# A nanobody against the helix and strand edge of a UPF0102 protein

The surface this nanobody covers on the UPF0102 protein SAMN05421820_110175 is made of a helix face, a neighbouring strand edge and the C-terminal tail. Its middle is largely hydrophobic, with charged side chains around the rim.

Target sequence: MALHNELGKRGEGIAREYLEDAGYRILNVNWKYARAEVDVIAEQGGKLIFVEVKTRTSIDYGHPEDFVDRKKEKQLEFASAAYIEMKNHQGEVRFDIIAIVFENKDLYKINHIEDAFWPS

Starting nanobody: DVQLVESGGGLVQAGGSLRLSCAASGFTSNDDLMYWGRQAPGKGREWVSGIFPDESDTAYAKSVKGRFTISRDNAKNTLYLQMNNLKPEDTALYYCARFSRDGSLRVYWGQGTQVTVSS

The predicted pose of the binder on its target:
């Protein structure tokens, strides 16, 4: 497994633990449908949250366009529609980004951006 | 006042074609993702195809790709599904849906139109 994949998998584990500690219930991880993948699907207070986990180093952090990708947004929208249909979810939804910014191999910071993608 | 009304369903022989329509009203935004879903008897709901306001941004479930074509007419606020080479396994209640924000983001559904494909 490539070193980049190991860092990404570690970031996904950090994001899951963060969400659980914050009171979210994890429903799926790495859920795939057609051409899209959702890193984490969680539930809180009847709301369904689709989460994109991004792993960065401190050198990469702070570029706004790194967190906004219209192709990815559209893929997540299609994937979320499929999930909502399969689960017959009747409530609200939200799209979040969790950025895990590694200072070094042992230190990281979490930046949780709620409602990150969807235009109002 | 938001409403989605499907039409164009019916009975068709395998290999045949149908064109479904979905008229939308009461929505204040035209930049929403719209899609078709279906539910076969005794089965769970299935997403079929979606389209953004940019007609070139479409997606299809593997089971219908190459046979179904989604389109929309933004001036008429109408969504379409052209279904070709229909198979008995396409038999289902077909409904249109729209992601829309009215405070919080959520999905709105129509009541559906029945498609029955005989062998």
């Amino acid at each position: 497994m490539a070193l980049h994949n190991e860092l990404g998998k570690r970031g996904e584990g950090i994001a899951r633990e963060y969400l659980e500690d914050a009171g979210y219930r994890i429903l799926n991880v790495n859920w795939k449908y057609a051409r899209a993948e959702v890193d984490v699907i969680a539930e809180q207070g009847g709301k369904l949250i689709f989460v994109e986990v991004k792993t960065r180093t401190s050198i990469d952090y702070g570029h706004p366009e790194d967190f906004v990708d219209r192709k990815k947004e559209k893929q997540l929208e299609f994937a979320s529609a499929a999930y909502i249909e399969m689960k017959n979810h009747q409530g609200e939804v939200r799209f979040d980004i969790i950025a895990i910014v590694f200072e070094n191999k042992d230190l990281y910071k979490i930046n949780h951006i709620e409602d990150a993608f969807w235009p109002s | 006042d938001v409403q989605l009304v499907e039409s164009g369903g019916g009975l068709v022989q395998a290999g045949g074609s149908l064109r479904l329509s979905c008229a939308a009203s009461g929505f204040t935004s035209n930049d929403d993702l719209m899609y078709w879903g279906r539910q076969a008897p005794g089965k769970g709901r299935e997403w079929v195809s979606g389209i953004f306001p940019d007609e070139s941004d479409t997606a299809y479930a593997k089971s219908v790709k190459g046979r179904f074509t989604i389109s929309r007419d933004n001036a008429k606020n109408t969504l379409y599904l052209q279904m070709n080479n229909l198979k008995p396994e396409d038999t289902a209640l077909y409904y249109c849906a729209r992601f829309s924000r009215d405070g919080s983001l959520r999905v709105y559904w129509g009541q559906g139109t029945q498609v029955t494909v005989s062998s």

Numbering runs sequentially along each chain and follows no antibody scheme. Every structure and binding outcome here comes from prediction, and none has been measured.

At the start, binder L33, W47, F52 and A59 gather around target F78 on the helix. Further along, binder Y35, Y95 and W109 hydrogen-bond to target E85, and binder R45 forms a salt bridge with it. CDR3 reaches across to target V93, F95 and W118. Each step makes substitutions in the current lead, the best binder so far.

## 1. D31->S + S104->P + L105->A

D31->S + S104->P + L105->A is predicted to be favorable for binding and becomes the current lead. Binder P104 still rests against target E92 but lacks the serine's hydrogen bond. Binder A105 keeps the backbone hydrogen bond and packing with target V93, while giving up the leucine's reach to target F95 and W118. Binder position 31 has no steady contact either way.

Lost contacts hardly explain a gain. Proline may stiffen CDR3 in a useful shape, but no single substitution can take the credit.

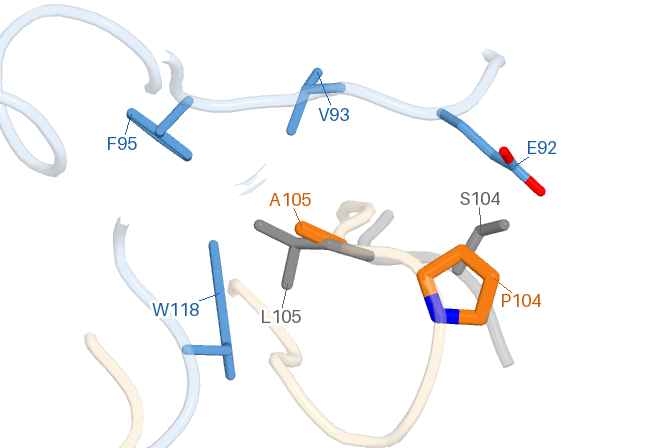
L105->A and S104->P beside target E92, V93, F95 and W118, with old side chains gray, new ones orange and target residues blue. The close-ups each come from a single predicted structure, whose polar contacts are dashed; a bond that most other predictions lack is treated as absent in the text.

## 2. D54->L

Carrying D54->L, the binder is predicted to bind much like the current lead, so D54 stays. Its salt bridge to target K74 disappears, and the leucine finds no steady partner. Binder E55 meanwhile pairs with target R70, so one rim charge pair may be standing in for another.

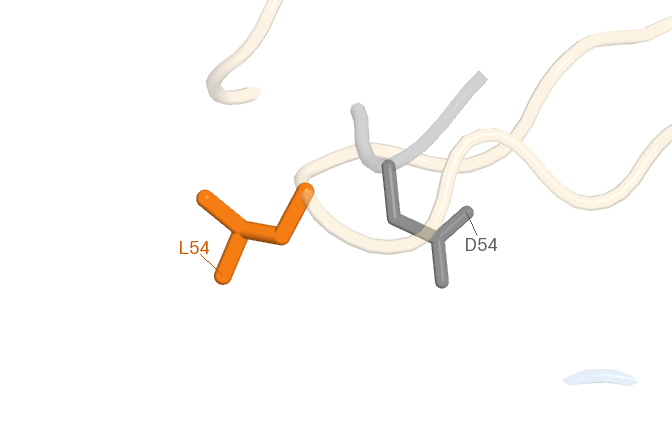
D54->L, with the old binder laid onto the new pose and no target residue close enough to draw.

## 3. Y35->G

I'd call Y35->G a heavy loser for predicted binding, and it is dropped. Binder Y35 lies against target A81 and E85 and hydrogen-bonds to the latter. With glycine, the complex has no reliable modelled arrangement. Removing the side chain probably leaves a cavity and deprives the carboxylate of a partner.

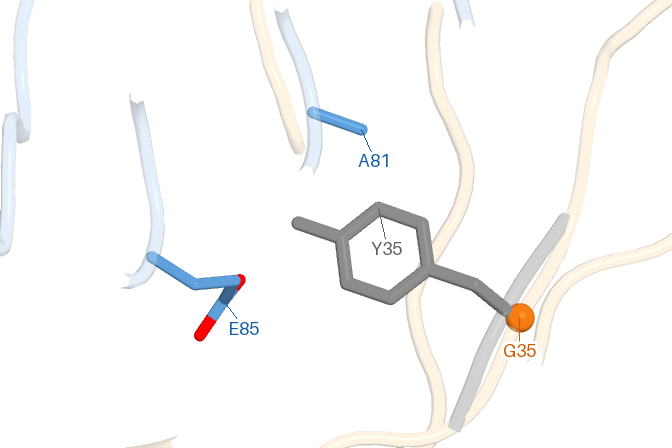
Y35->G laid onto the earlier design's pose, beside target A81 and E85.

## 4. F52->K

With F52->K, the modelled complex is likely tighter, and this variant becomes the current lead. Like the phenylalanine, binder K52 lies against target K74, E77 and F78. It adds a salt bridge to target E77 and a hydrogen bond to the backbone of target K74. Lysine plausibly suits this border because its aliphatic stem preserves packing while its charged tip meets polar groups.

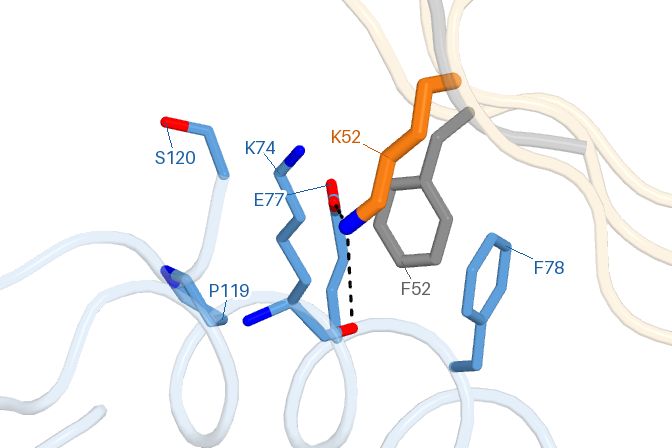
F52->K among target K74, E77, F78, P119 and S120.

## 5. L33->R + S56->D + D57->W

The L33->R + S56->D + D57->W variant is modelled as a far weaker binder and is set aside. In the lead, binder L33 contacts target E77 and F78, binder D57 also meets that ring, and binder S56 has no steady contact. The variant cannot be placed with confidence. Bulky replacements may crowd target F78, though their effects are not separable.

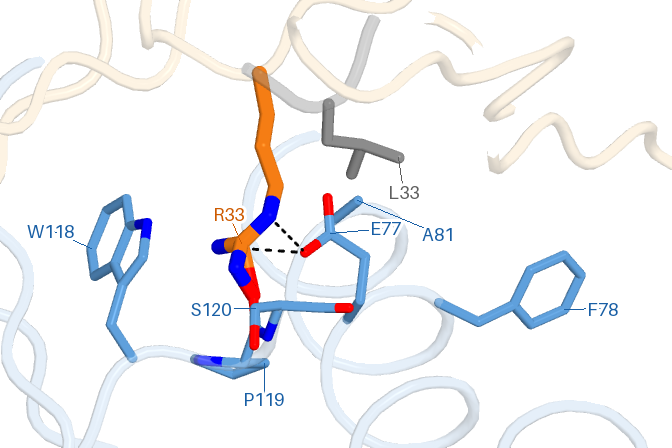
L33->R with target E77, F78, A81 and W118.

## 6. K52->A + F99->E + R101->K

K52->A + F99->E + R101->K seems to hurt predicted binding badly, and the lead stands. No dependable pose emerges. Alanine cannot make the salt bridge from binder K52 to target E77, and lysine alters the side chain resting on target W118. My main suspect is the carboxylate replacing binder F99 amid target I84, V93, F95 and W118, but it is not tested alone.

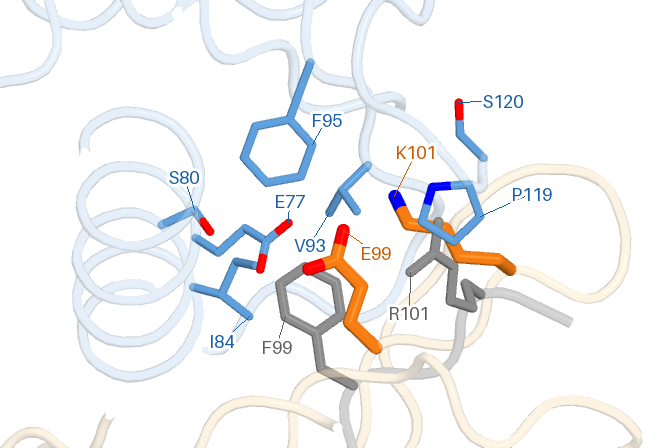
F99->E and R101->K near target E77, I84, V93, F95 and P119.

## 7. G50->L + F99->I + A105->V

G50->L + F99->I + A105->V is computed to be strongly unfavorable and is not kept. In the lead, binder G50 just grazes target F78, while binder F99 and A105 share the patch around target V93 and W118. Leucine may lack room, and beta-branched residues may fit CDR3 poorly. Without a trustworthy pose, both ideas are conjecture.

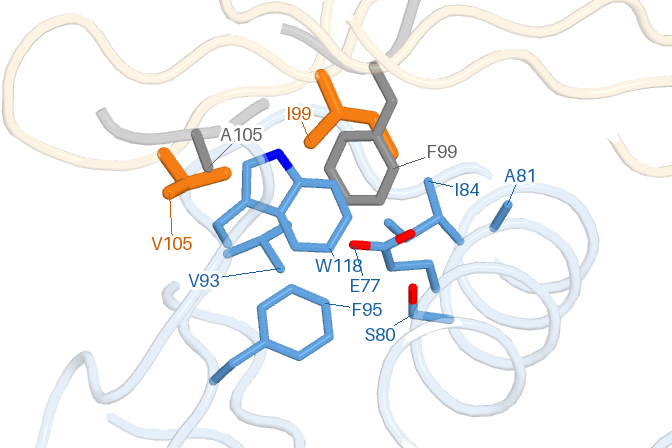
F99->I and A105->V facing target I84, V93, F95 and W118.

## 8. K52->A + A105->F + R106->H

Carrying K52->A + A105->F + R106->H, the binder is expected to bind far worse, so the lead is unchanged. Its placement becomes uncertain. The set removes the lysine paired with target E77, puts a large ring where the binder's backbone meets target V93, and replaces the arginine bonded to the backbone of target Q90. Any of these could contribute.

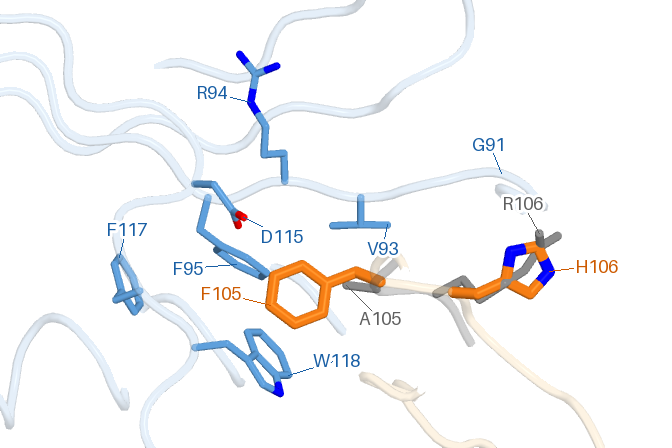
A105->F and R106->H beside target G91, V93, F95 and W118.

## 9. K52->G + F99->L + A105->L

I'd call K52->G + F99->L + A105->L about neutral for predicted binding, and it is not adopted. Binder G52 only brushes target F78, and binder L99 retains packing with target F95 alone. However, binder L105 spans target V93, F95 and W118 with its backbone bond intact, and binder R101 gains a salt bridge to target D115. These gains may offset the losses, and the lysine is evidently dispensable in this combination.

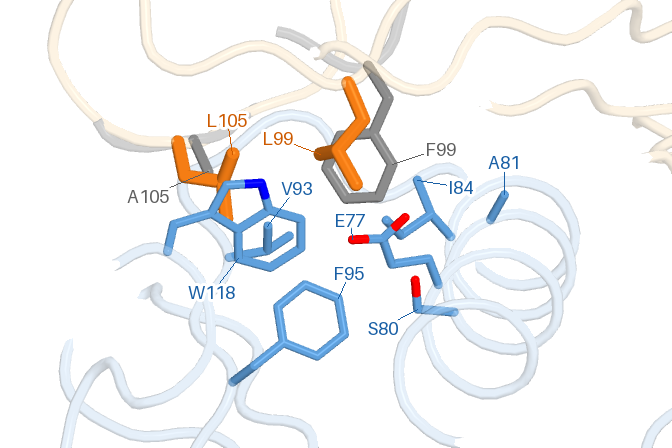
F99->L and A105->L against target I84, V93, F95 and W118.

## 10. Y35->E + R106->K + V107->W

With Y35->E + R106->K + V107->W, the predicted complex is likely much looser, and the variant is discarded. There is no convincing pose to inspect. Glutamate in place of binder Y35 would face target E85, turning a hydrogen bond into probable repulsion. The other substitutions could disturb binder R106's bond to the target Q90 backbone and binder V107's fit against target I84.

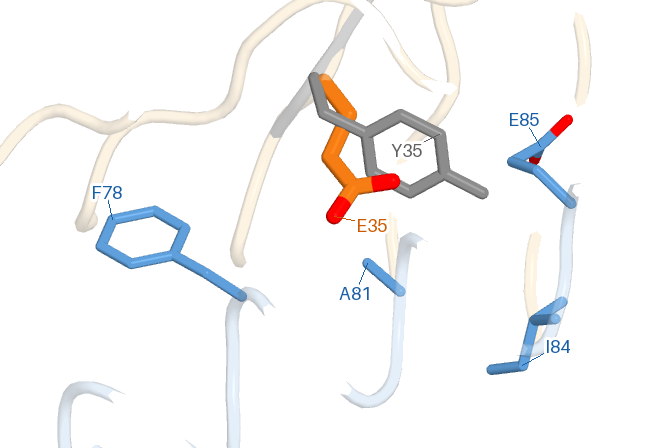
Y35->E laid onto the earlier design's pose, near target F78, A81, I84 and E85.

## 11. F99->L + P104->R + A105->L

The F99->L + P104->R + A105->L variant looks weaker in the model and is left behind. Binder R104 and R101 gain salt bridges to target E92 and D115 respectively, and binder L105 reaches target F95. But binder L99 makes only glancing contacts, and binder W109 loses its packing against target I84.

Both leucines were tolerated alongside K52->G in step 9, which casts suspicion on losing binder P104 without isolating it. The added salt bridges are not enough here.

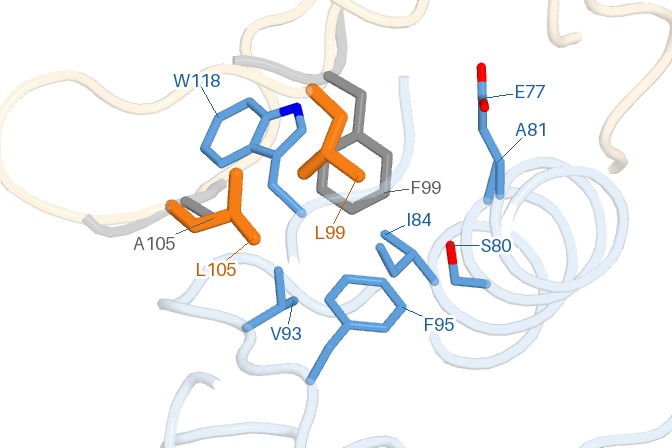
A105->L and F99->L with target S80, I84, V93, F95 and W118.

## 12. S100->R

S100->R seems to hurt computed binding, so the serine stays. Either side chain merely skims target W118. Elsewhere, binder R101 gains the salt bridge to target D115, while binder A105 loses its packing on target V93. The cost may be indirect, through a shift of CDR3 along the strand edge.

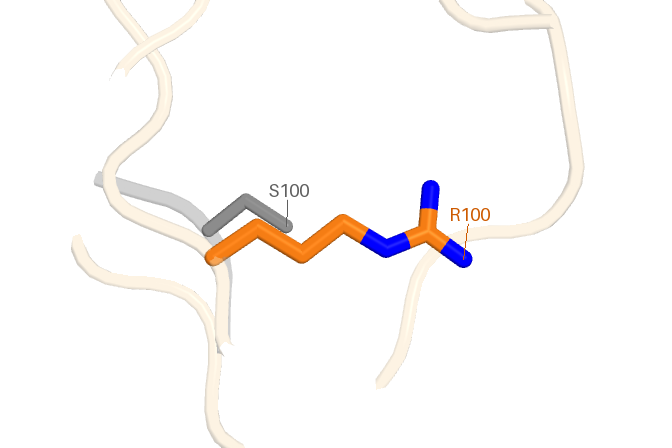
S100->R, with no target residue near enough to be drawn.

## 13. T58->I + R101->Y + R106->Q

T58->I + R101->Y + R106->Q is predicted to be very unfavorable and is rejected. In the lead, binder T58 lightly touches target F78, binder R101 leans on target W118, and binder R106 bonds to the target Q90 backbone. The variant has no well-defined pose. Losing both arginines may matter near acidic target E92 and D115, but this step cannot apportion the blame.

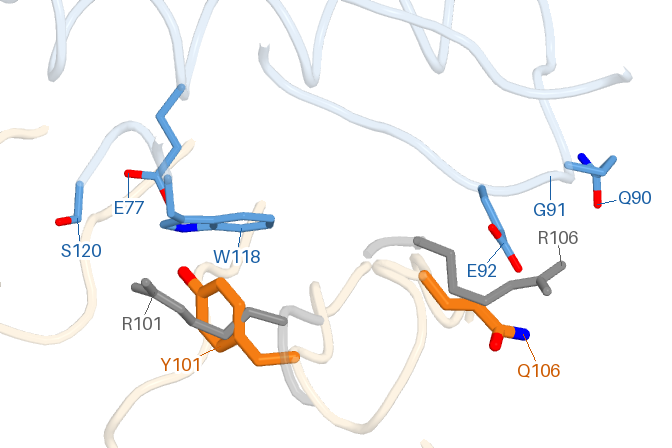
R101->Y and R106->Q laid onto the earlier design's pose, near target Q90, G91, E92 and W118.

## 14. L33->I + F99->Y + A105->V

Carrying L33->I + F99->Y + A105->V, the binder is predicted to bind far worse, and the lead holds. Although the chemistry is conservative, no reliable complex results. Branching changes next to target F78 and V93, and a hydroxyl enters the hydrophobic patch occupied by binder F99. A105->V also featured in step 7, so valine is suspect, though unproven.

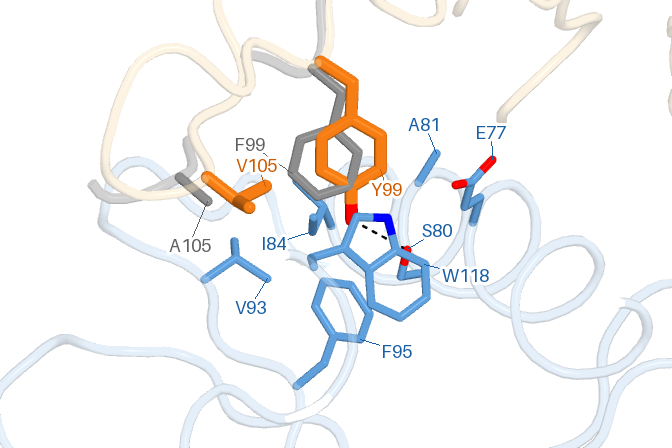
F99->Y and A105->V beside target I84, V93, F95 and W118.

## 15. M34->S + E55->G + A105->P

I'd call M34->S + E55->G + A105->P a winner for predicted binding, and it becomes the current lead. Binder positions 34 and 55 have no steady target contact before or after. Binder P105 rests on target E92 and W118 and keeps the backbone bond with target V93, presumably through its carbonyl, since proline has no amide hydrogen.

CDR1 now engages the tail: binder D32 hydrogen-bonds to target W118, and binder L33 adds packing and a backbone bond with target P119. In exchange, binder K52 loses its bond to the target K74 backbone and its packing on target E77, and binder R106 releases target Q90. A stiffer CDR3 or a resettled CDR1 could each account for the gain.

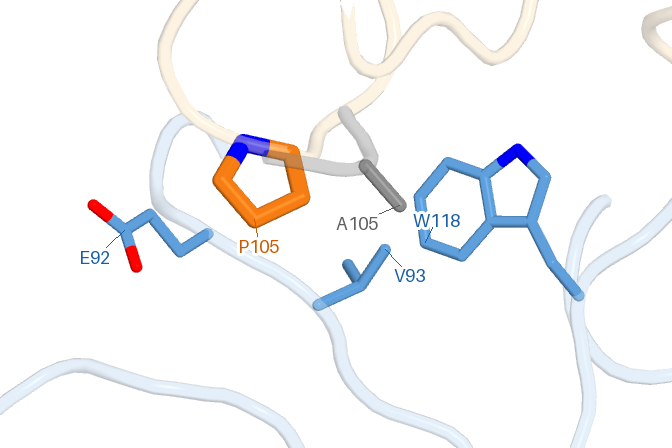
A105->P next to target E92, V93 and W118.

## 16. D32->N + Y35->I + D57->N

With D32->N + Y35->I + D57->N, the modelled complex is likely far looser, and the set is not kept. Both asparagines preserve what the aspartates did, binder N32 bonding to target W118 and binder N57 grazing target K74 and F78. Binder I35 still meets target A81 but loses both packing and hydrogen bonding with target E85. That loss is the likeliest cause, in keeping with step 3.

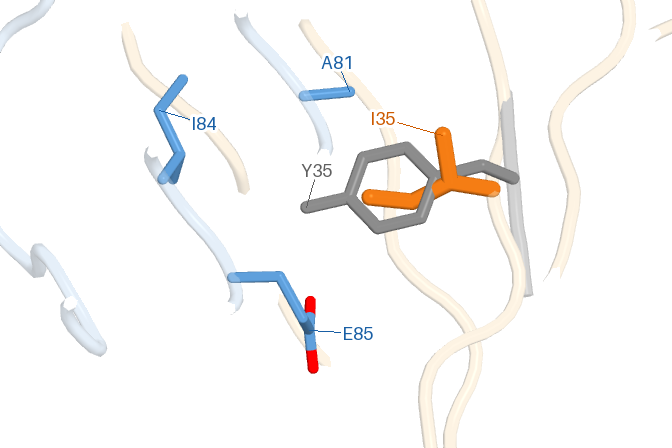
Y35->I facing target A81, I84 and E85.

## 17. R101->Y

The R101->Y variant is modelled as a much weaker binder, so the arginine stays. In this lead, binder R101 lies on target W118 and forms a salt bridge with target D115. With tyrosine, the binder has no settled pose. A rigid, neutral ring probably cannot replace a flexible cation here, which may also help explain step 13.

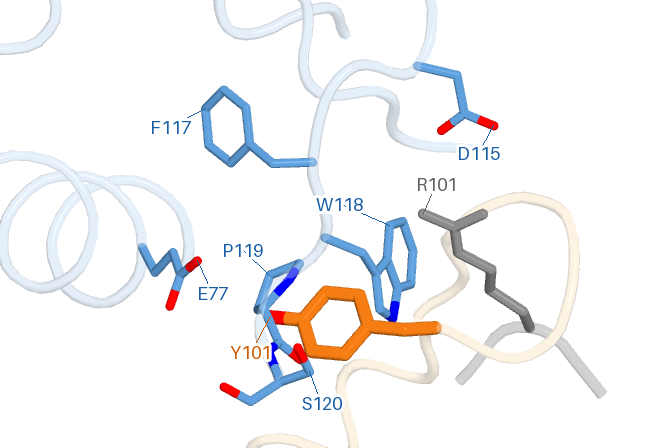
R101->Y laid onto the earlier design's pose, near target D115, F117, W118 and P119.

## The best design and what the target wants

The best design is the lead from step 15, predicted to bind far better than the start and with a confidently modelled interface. It carries D31->S + M34->S + F52->K + E55->G + S104->P + L105->P.

Final nanobody: DVQLVESGGGLVQAGGSLRLSCAASGFTSNSDLSYWGRQAPGKGREWVSGIKPDGSDTAYAKSVKGRFTISRDNAKNTLYLQMNNLKPEDTALYYCARFSRDGPPRVYWGQGTQVTVSS

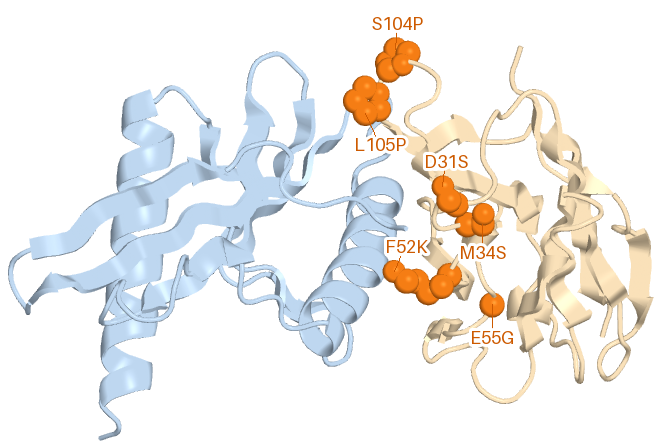
The whole final complex, with the target pale blue, the binder pale orange and side chains that differ from the start as orange spheres.

On the helix, the predictions favor surrounding target E85 with hydrogen-bond donors. Binder Y35 has the strongest evidence, while binder R45, Y95 and W109 join it but were never varied. Target F78 is covered by nonpolar binder L33, W47 and A59, and target I84 by binder F99, V107 and W109. At binder position 52, lysine does better than phenylalanine, apparently by combining packing with a charge that complements target E77.

Along the strand and tail, the predictions favor phenylalanine at binder position 99 over the hydrophobic patch, and arginine at 101 against target W118 and D115. The best design has prolines at binder 104 and 105, with backbone hydrogen bonds from CDR3 to target V93 and from CDR1 to target P119.

They argue most directly against stripping away binder Y35, or putting tyrosine at binder 101 or arginine at 100. Less certainly, since these came in combinations, they disfavor polar or beta-branched residues at binder 99, valine or phenylalanine at 105, and added bulk around target F78. An extra salt bridge at the rim is not a dependable trade for close packing in the middle.